# Editing a minibinder against the phosphatase SixA

The target is the phosphohistidine phosphatase SixA from Puniceicoccales, possibly a single domain of it: MRLYLLRHAEASYDAPSDSERELTPKGEKSIEKLCGLLKPKEFGDLLAVHHSTLLRAKQTAQLFREGLGLSIPQIEIAGLAPENDPLALLSFLHGSDKDLMIVGHNPHLSILTAWLLTGNPSADCIDFKKSGLLCLERGSGPSFRRPAGVWVLSWFLTNNPVSN

The starting design is an 85-residue minibinder: MSSSEREFLDSEEAMRIIKKVKDLAENLGDEELEREVIEILRKLMRKLSVEGAESMMYVFLAILYNAGKEKVAEALYEEFEREKS

Predicted starting complex, target first:
């Protein structure tokens, strides 16, 4: 079972509220570029693209689905805002044998990733850049000693995966 | 475990319960914390499937470990296993 974590693309601060911030043209292009690095078949077991209630995450999810031609639904869920506690996702992760994707925000995604990889949500072990897509693979499920299960980083694609 | 997806769809209730257990872990001594968290788990076990309650039990273990409450986590796990069987 794979977990895909996508940080929303660049969004404008020119908005009536934080929740209404929209992707910039640069943000939109970064998702198109990301999609160009991927093959739709890599997501054959993905059930849906889940995203936060914030518009920039919704728009990122839509561009990702469209850019890869994915026919799976996009689903808005509560609890994925930057300030939300990533522990609420543990039960969601436990309940799925199929691959999952979450489009979200920092620091929420960085804390979640640190926790799944190290068991320590304060590890500060990942620089989760905008439009970054991270793939985690579950090695083993939850147990008394590892309540989040055992997770391994498979790969991480950033906005500029090859520096030039 | 068809009802396990309900923990995620009821994410606002899960967030409230997580906040409550985190607050309890911050404010209570181990003996009182143990009683309170076990009672919350028992209520969930009456409300959810075994798999759904188990999922929340692991969330509580994560909270308790991060708060340095390993003995309480052991007691909670043992209670869940006893009630499940």
């Amino acid at each position: 079972m794979r977990l895909y974590l996508l940080r929303h693309a660049e969004a404008s601060y020119d908005a009536p509220s934080d929740s209404e911030r929209e992707l910039t043209p640069k943000g939109e292009k970064s998702i198109e570029k990301l999609c160009g690095l991927l093959k739709p078949k890599e997501f054959g077991d993905l059930l849906a693209v889940h995203h936060s209630t914030l518009l920039r995450a919704k728009q990122t999810a839509q561009l990702f689905r469209e850019g890869l031609g994915l026919s799976i639904p996009q689903i808005e869920i509560a609890g994925l805002a930057p300030e939300n506690d990533p522990l609420a996702l543990l039960s969601f992760l436990h309940g799925s044998d199929k691959d999952l994707m979450i489009v979200g925000h920092n620091p929420h995604l960085s804390i979640l990733t640190a926790w799944l990889l190290t068991g320590n949500p304060s590890a500060d072990c990942i620089d989760f850049k905008k439009s970054g897509l991270l793939c985690l693979e579950r090695g083993s499920g939850p147990s008394f000693r590892r309540p989040a299960g055992v997770w391994v980083l498979s790969w991480f694609l950033t906005n500029n995966p090859v520096s030039n | 475990m068809s009802s396990s997806e309900r923990e995620f769809l009821d994410s606002e209730e899960a967030m409230r319960i997580i906040k409550k257990v985190k607050d309890l872990a911050e404010n209570l001594g181990d003996e009182e914390l143990e009683r309170e968290v076990i009672e919350i788990l028992r209520k969930l076990m009456r409300k959810l499937s075994v798999e759904g309650a188990e999922s929340m039990m692991y969330v509580f273990l994560a909270i308790l470990y991060n708060a340095g409450k390993e003995k309480v986590a052991e007691a909670l796990y043992e209670e869940f296993e006893r009630e499940k069987s």

The site combines a mostly helical stretch of the target, D85 to H94, with nearby W115 and P121 and a loop running from P142 to P147. The binder lays helix 3 across it, with helix 1 on the D85 side and helix 4 beside the target's F144.

Every structure and outcome here is computed, and nothing has been measured. Each mutant is built on and compared with the baseline, meaning the best design so far.

## Mutant 1: I18L/Y58L

With I18L/Y58L in place, predicted binding is far weaker than for the baseline. The binder's I18, in helix 1, normally rests on the target's L87 and A88, while Y58 in helix 3 lies against H94, P142, S143 and P147. The mutant cannot be placed reliably on the target. One edit moves a side-chain branch and the other removes an aromatic ring, and this pair alone cannot tell us which matters.

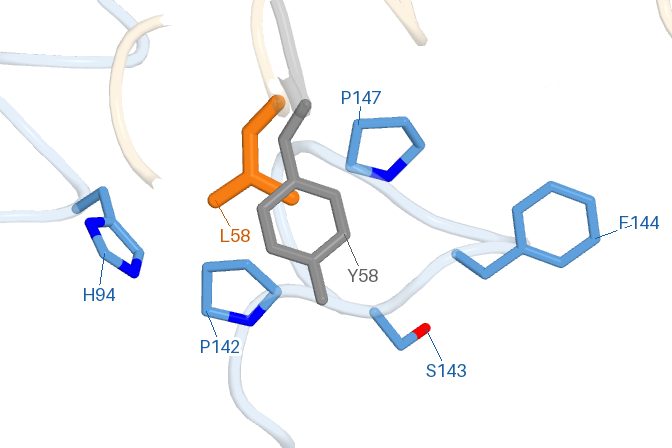
Y58L beside target H94, P142, S143, F144 and P147, with the old side chain in gray, the new one in orange and target residues in blue. Each close-up shows one of several predicted models, with close polar atoms joined by dashes; some don't hold up in repeat predictions, and the text doesn't count them.

## Mutant 2: I18Y/Y77N

Per the model, I18Y/Y77N probably lowers affinity. The new Y18 keeps the target's L87 and A88 and adds a hydrogen bond to D85, while N77 in helix 4 still touches F144. The binder's M15 shifts from G79 to A88, and its S55 stops packing against S91. Crowding under helix 1 or the lost ring at 77 could each outweigh the added hydrogen bond.

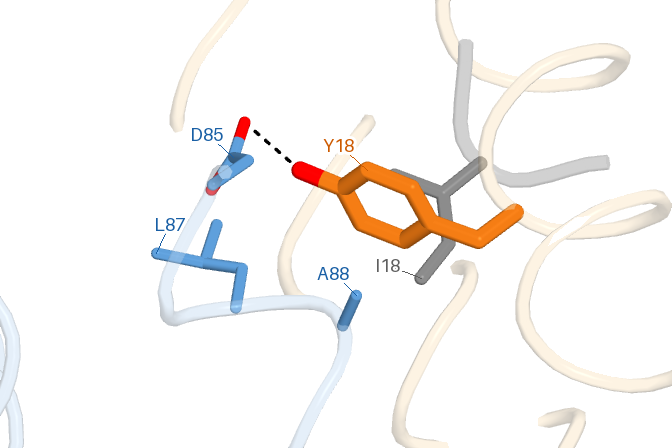
I18Y with target D85, L87 and A88.

## Mutant 3: Y77L

Y77L falls among the edits that severely compromise predicted affinity. The binder's Y77 sits against the target's F144, and with leucine there no convincing complex emerges. A broad aromatic face may suit that phenylalanine, or help hold helix 4 in position. Leucine is hydrophobic too, so greasiness alone seems insufficient.

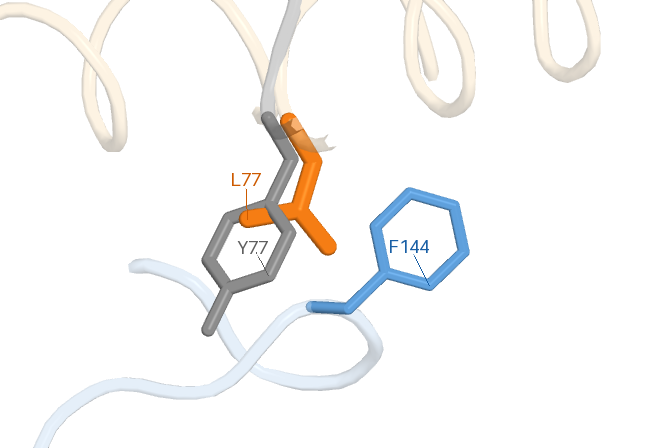
Y77L next to target F144.

## Mutant 4: Y58K/A62F

Y58K/A62F sharply weakens predicted affinity. Both positions are on helix 3, where Y58 meets the target's proline-containing loop and A62 tucks against W115 and P147. The model finds no dependable arrangement for the mutant. Lysine puts a charge where a ring was, and phenylalanine may not fit the space alanine occupies, so either could be responsible.

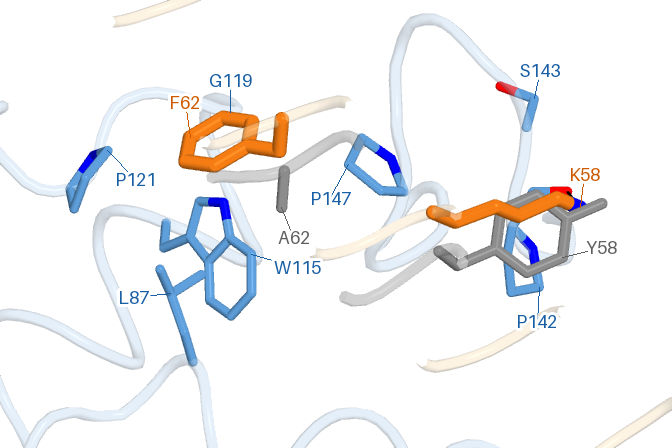
Y58K/A62F among target L87, W115, P121, P142, S143 and P147.

## Mutant 5: Y58R/E74M

With Y58R/E74M in place, the target is expected to be engaged far worse than by the baseline. Besides replacing Y58, this changes the binder's E74, a helix 4 neighbour of the target's F144. How the mutant would dock is uncertain, so there are no new contacts to interpret. Position 58 is becoming a suspect, though it has yet to be changed alone.

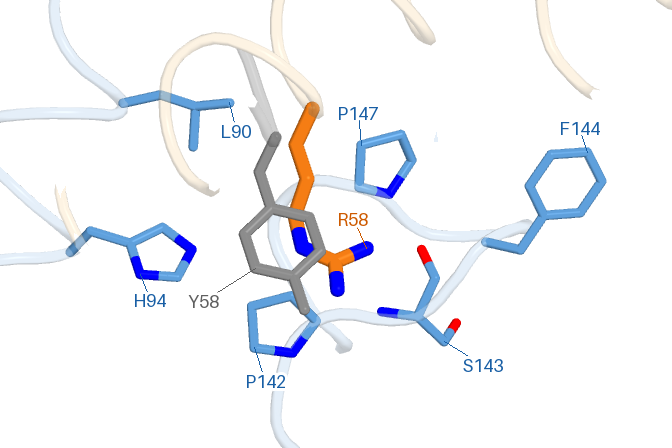
Y58R with target L90, H94, P142, S143, F144 and P147.

## Mutant 6: A62N/K69R

The likely effect of A62N/K69R is that binding gets neither stronger nor weaker. N62 keeps the target's W115 and P147, reaches L87 and A148, and hydrogen bonds to W115 and the P147 backbone. The binder's V59 trades L90 for L87, while loop position 69 has no lasting target contact as either residue. There appears to be room for a modest polar side chain at 62, perhaps with its hydrogen bonds merely repaying the cost of shedding water.

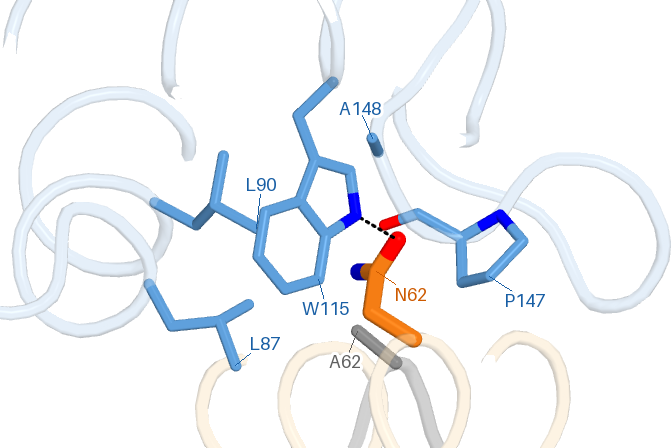
A62N among target L87, L90, W115, P147 and A148.

## Mutant 7: Y58V

With Y58V in place, modelled binding is much weaker than for the baseline. Tyrosine spans the target's H94, P142, S143 and P147, whereas valine leaves the binder without a well-defined placement. This time the loss belongs to position 58 alone. Aromatic rings pack well against prolines, and short, branched valine probably cannot cover the same surface.

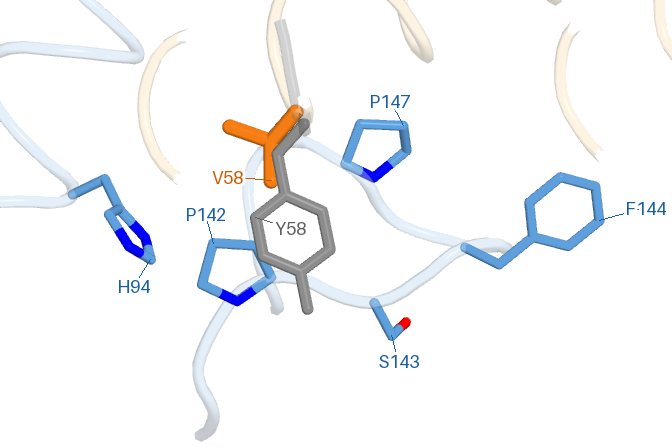
Y58V facing target H94, P142, S143, F144 and P147.

## Mutant 8: M56E

Per the model, M56E probably does not alter affinity. The binder's M56, on helix 3, only grazes the target's S91. Glutamate turns that into a hydrogen bond, and the binder's F8 also comes to rest on S91. Water may satisfy these polar groups about as well as they satisfy each other.

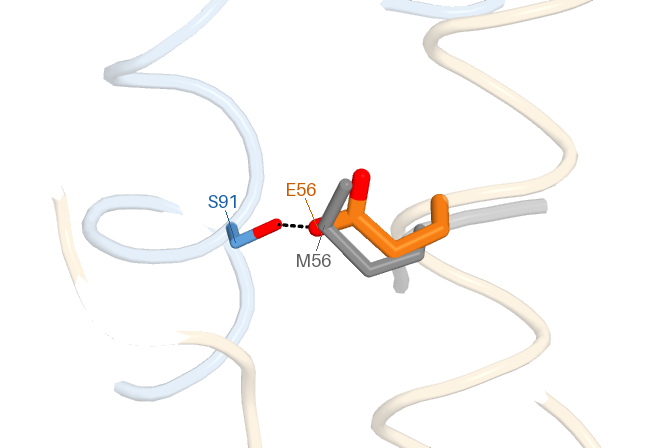
M56E beside target S91.

## Mutant 9: Y58L

Y58L, on its own, compromises predicted affinity. L58 still meets the target's H94, P142 and P147 but loses S143. Leucine reaches much of the same patch, yet presumably lacks the broad, flat face that tyrosine offers. This edit could account for at least part of the loss in mutant 1.

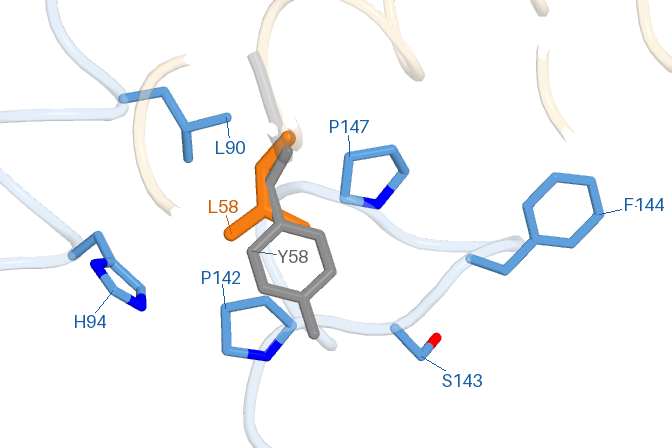
Y58L with target L90, H94, P142, S143, F144 and P147.

## Mutant 10: N66W

N66W leaves predicted affinity about as it is. Both asparagine and tryptophan at this helix 3 position lean on the target's P121. The much larger ring finds no additional partner, which suggests an open edge of the interface where extra bulk is tolerated but unused.

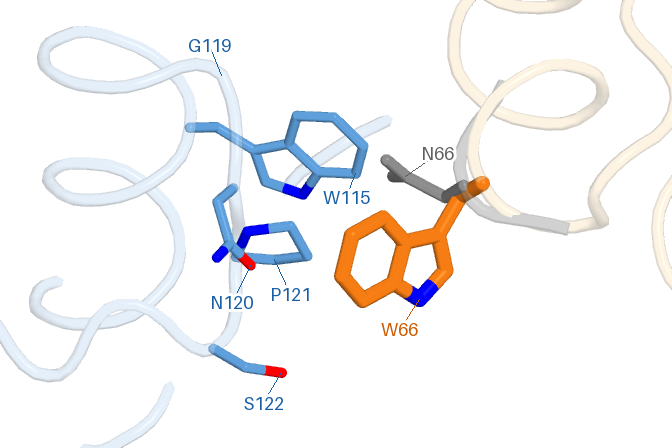
N66W near target W115, G119, N120, P121 and S122.

## Mutant 11: S11V

With S11V in place, the model has the target engaged better than by the baseline. Serine in helix 1 just brushes the target's A78, and valine lightly touches A78, G79 and A88. The clearer changes involve its binder neighbours: E12 now packs against A78, and A14 and M15 against A88. A small hydrophobic side chain may help helix 1 settle onto this patch of small residues. S11V joins the baseline.

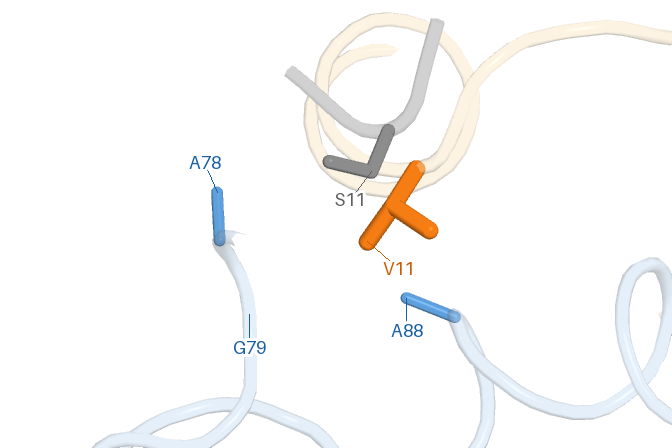
S11V with target A78, G79 and A88.

## Mutant 12: E12R/K22E

The likely effect of E12R/K22E is that binding stays about the same. In helix 1, R12 keeps the contact with the target's A78, while E22 replaces a salt bridge to D85 with two negative charges close together. The binder's F8 gains H94, A14 loses A88, and S55 loses a hydrogen bond to S91. The salt bridge may be worth little, although R12 could be masking its loss.

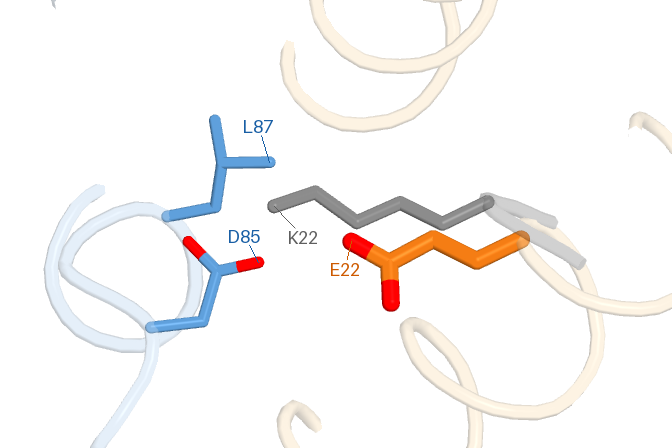
K22E near target D85 and L87.

## Mutant 13: Y58L

With Y58L in place, now alongside V11, predicted binding is far weaker than for the baseline. Tyrosine here contacts the target's P142, S143 and P147. Leucine keeps those and adds H94, while the binder's S55 loses its hydrogen bond to S91. These changes do not explain so large a drop, but the direction matches mutant 9. Touching the same residues need not mean fitting them equally well.

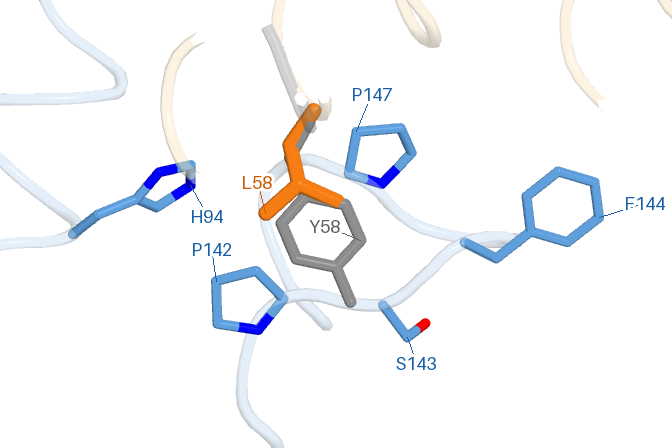
Y58L against target H94, P142, S143, F144 and P147.

## Mutant 14: Y65W

Per the model, Y65W probably makes little difference to affinity. The binder's Y65, on helix 3, packs against the target's F144 and P147 and hydrogen bonds to the F144 backbone. Tryptophan preserves both interactions with F144 but gives up P147, a contact that seems dispensable at this position.

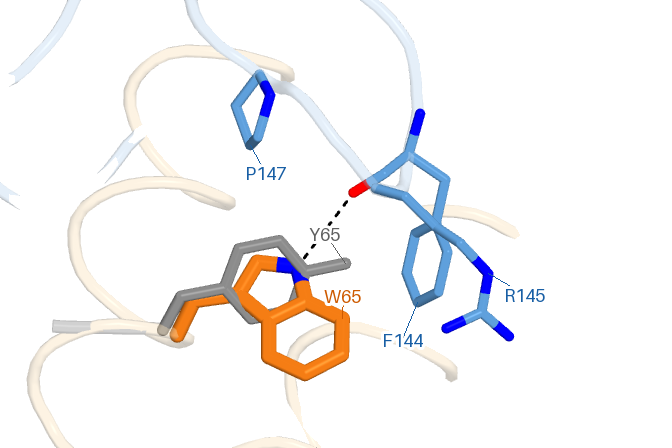
Y65W beside target F144, R145 and P147.

## Mutant 15: I18V/V59I

I18V/V59I comes out with improved predicted affinity. The smaller V18 keeps the target's A88 and exchanges L87 for D85, while the larger I59 in helix 3 keeps L90 and adds S91. Elsewhere on the binder, F8 gains H94, A62 gains L87 and the L9 backbone hydrogen bonds to S91, as S55 loses its own bond there. Shifting bulk from helix 1 to helix 3 may seat the target's helix more snugly, though neither edit can be credited separately. Both are carried forward.

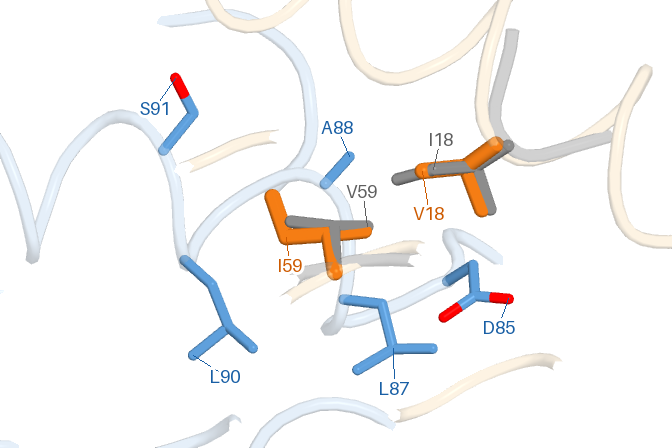
I18V/V59I along target D85, L87, A88, L90 and S91.

## Mutant 16: Y65L

Y65L improves predicted affinity. Leucine stays against the target's F144 while dropping both P147 and the backbone hydrogen bond, and the binder's A73 in helix 4 now reaches F144. Compared with tyrosine or tryptophan, the smaller side chain may let F144 nestle deeper between helices 3 and 4. Y65L enters the baseline.

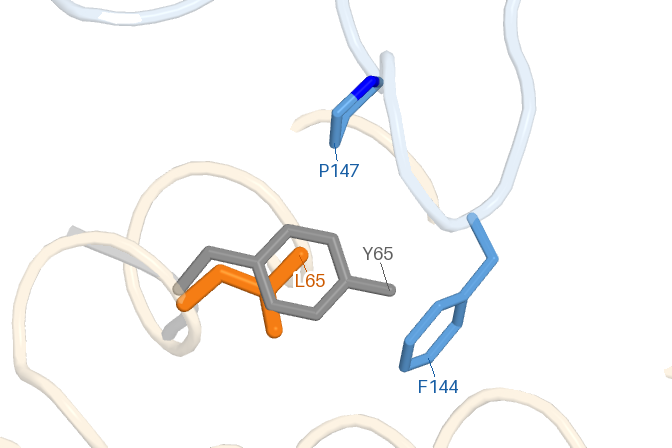
Y65L with target F144 and P147.

## Mutant 17: E51K

With E51K in place, the target is expected to be engaged about as well as by the baseline. Neither glutamate nor lysine at this helix 3 position makes a persistent contact with the target, which probably explains why reversing the charge matters so little. The edit is not kept.

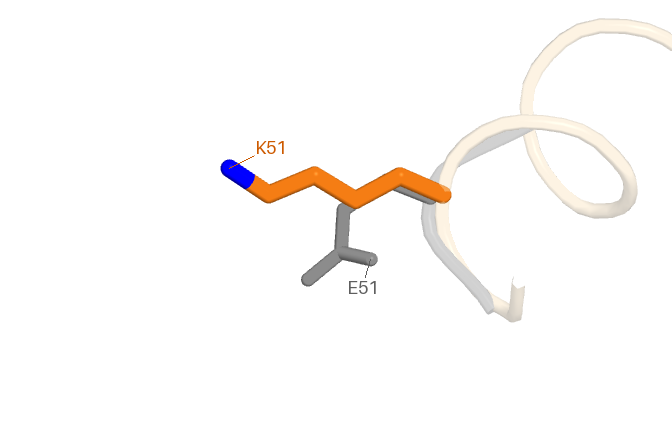
E51K, with no target residue close enough to draw.

## What the predictions favor

The best design is mutant 16, which carries S11V/I18V/V59I/Y65L. It has a confidently modelled interface and is predicted to bind far better than the starting design.

Its sequence is: MSSSEREFLDVEEAMRIVKKVKDLAENLGDEELEREVIEILRKLMRKLSVEGAESMMYIFLAILLNAGKEKVAEALYEEFEREKS

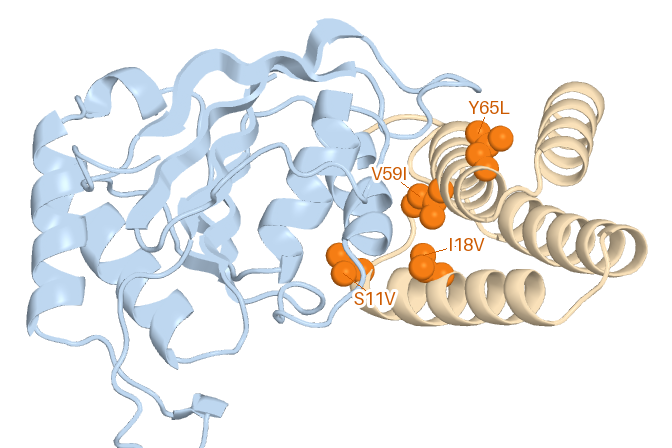
The final complex, with the target in pale blue, the binder in pale orange and side chains that differ from the start as orange spheres.

The predictions favor keeping the binder's Y58 against the target's P142, S143 and P147, and its Y77 against F144. Every mutant that replaces either tyrosine fares worse, including single edits to aliphatic residues. Position 65 also faces F144, but there leucine is preferred to a large ring, in company with the binder's L61, A73 and E74.

Along the target's helix, the model favors compact hydrophobic side chains: valine at binder position 11, and V18 paired with I59, which meet A88 and L90/S91 respectively. Alanine suffices at 62, against L87, W115 and P147, and asparagine is tolerated. Large rings at 18 or 62 appear only in losing double mutants, so they warrant caution.

Extra hydrogen bonds at 56 and 62, bulk at 66 and a charge reversal at 51 bring no predicted gain, and even the salt bridge from K22 to the target's D85 may be optional. Above all, the predictions favor close nonpolar fit and argue against giving up the rings at 58 and 77.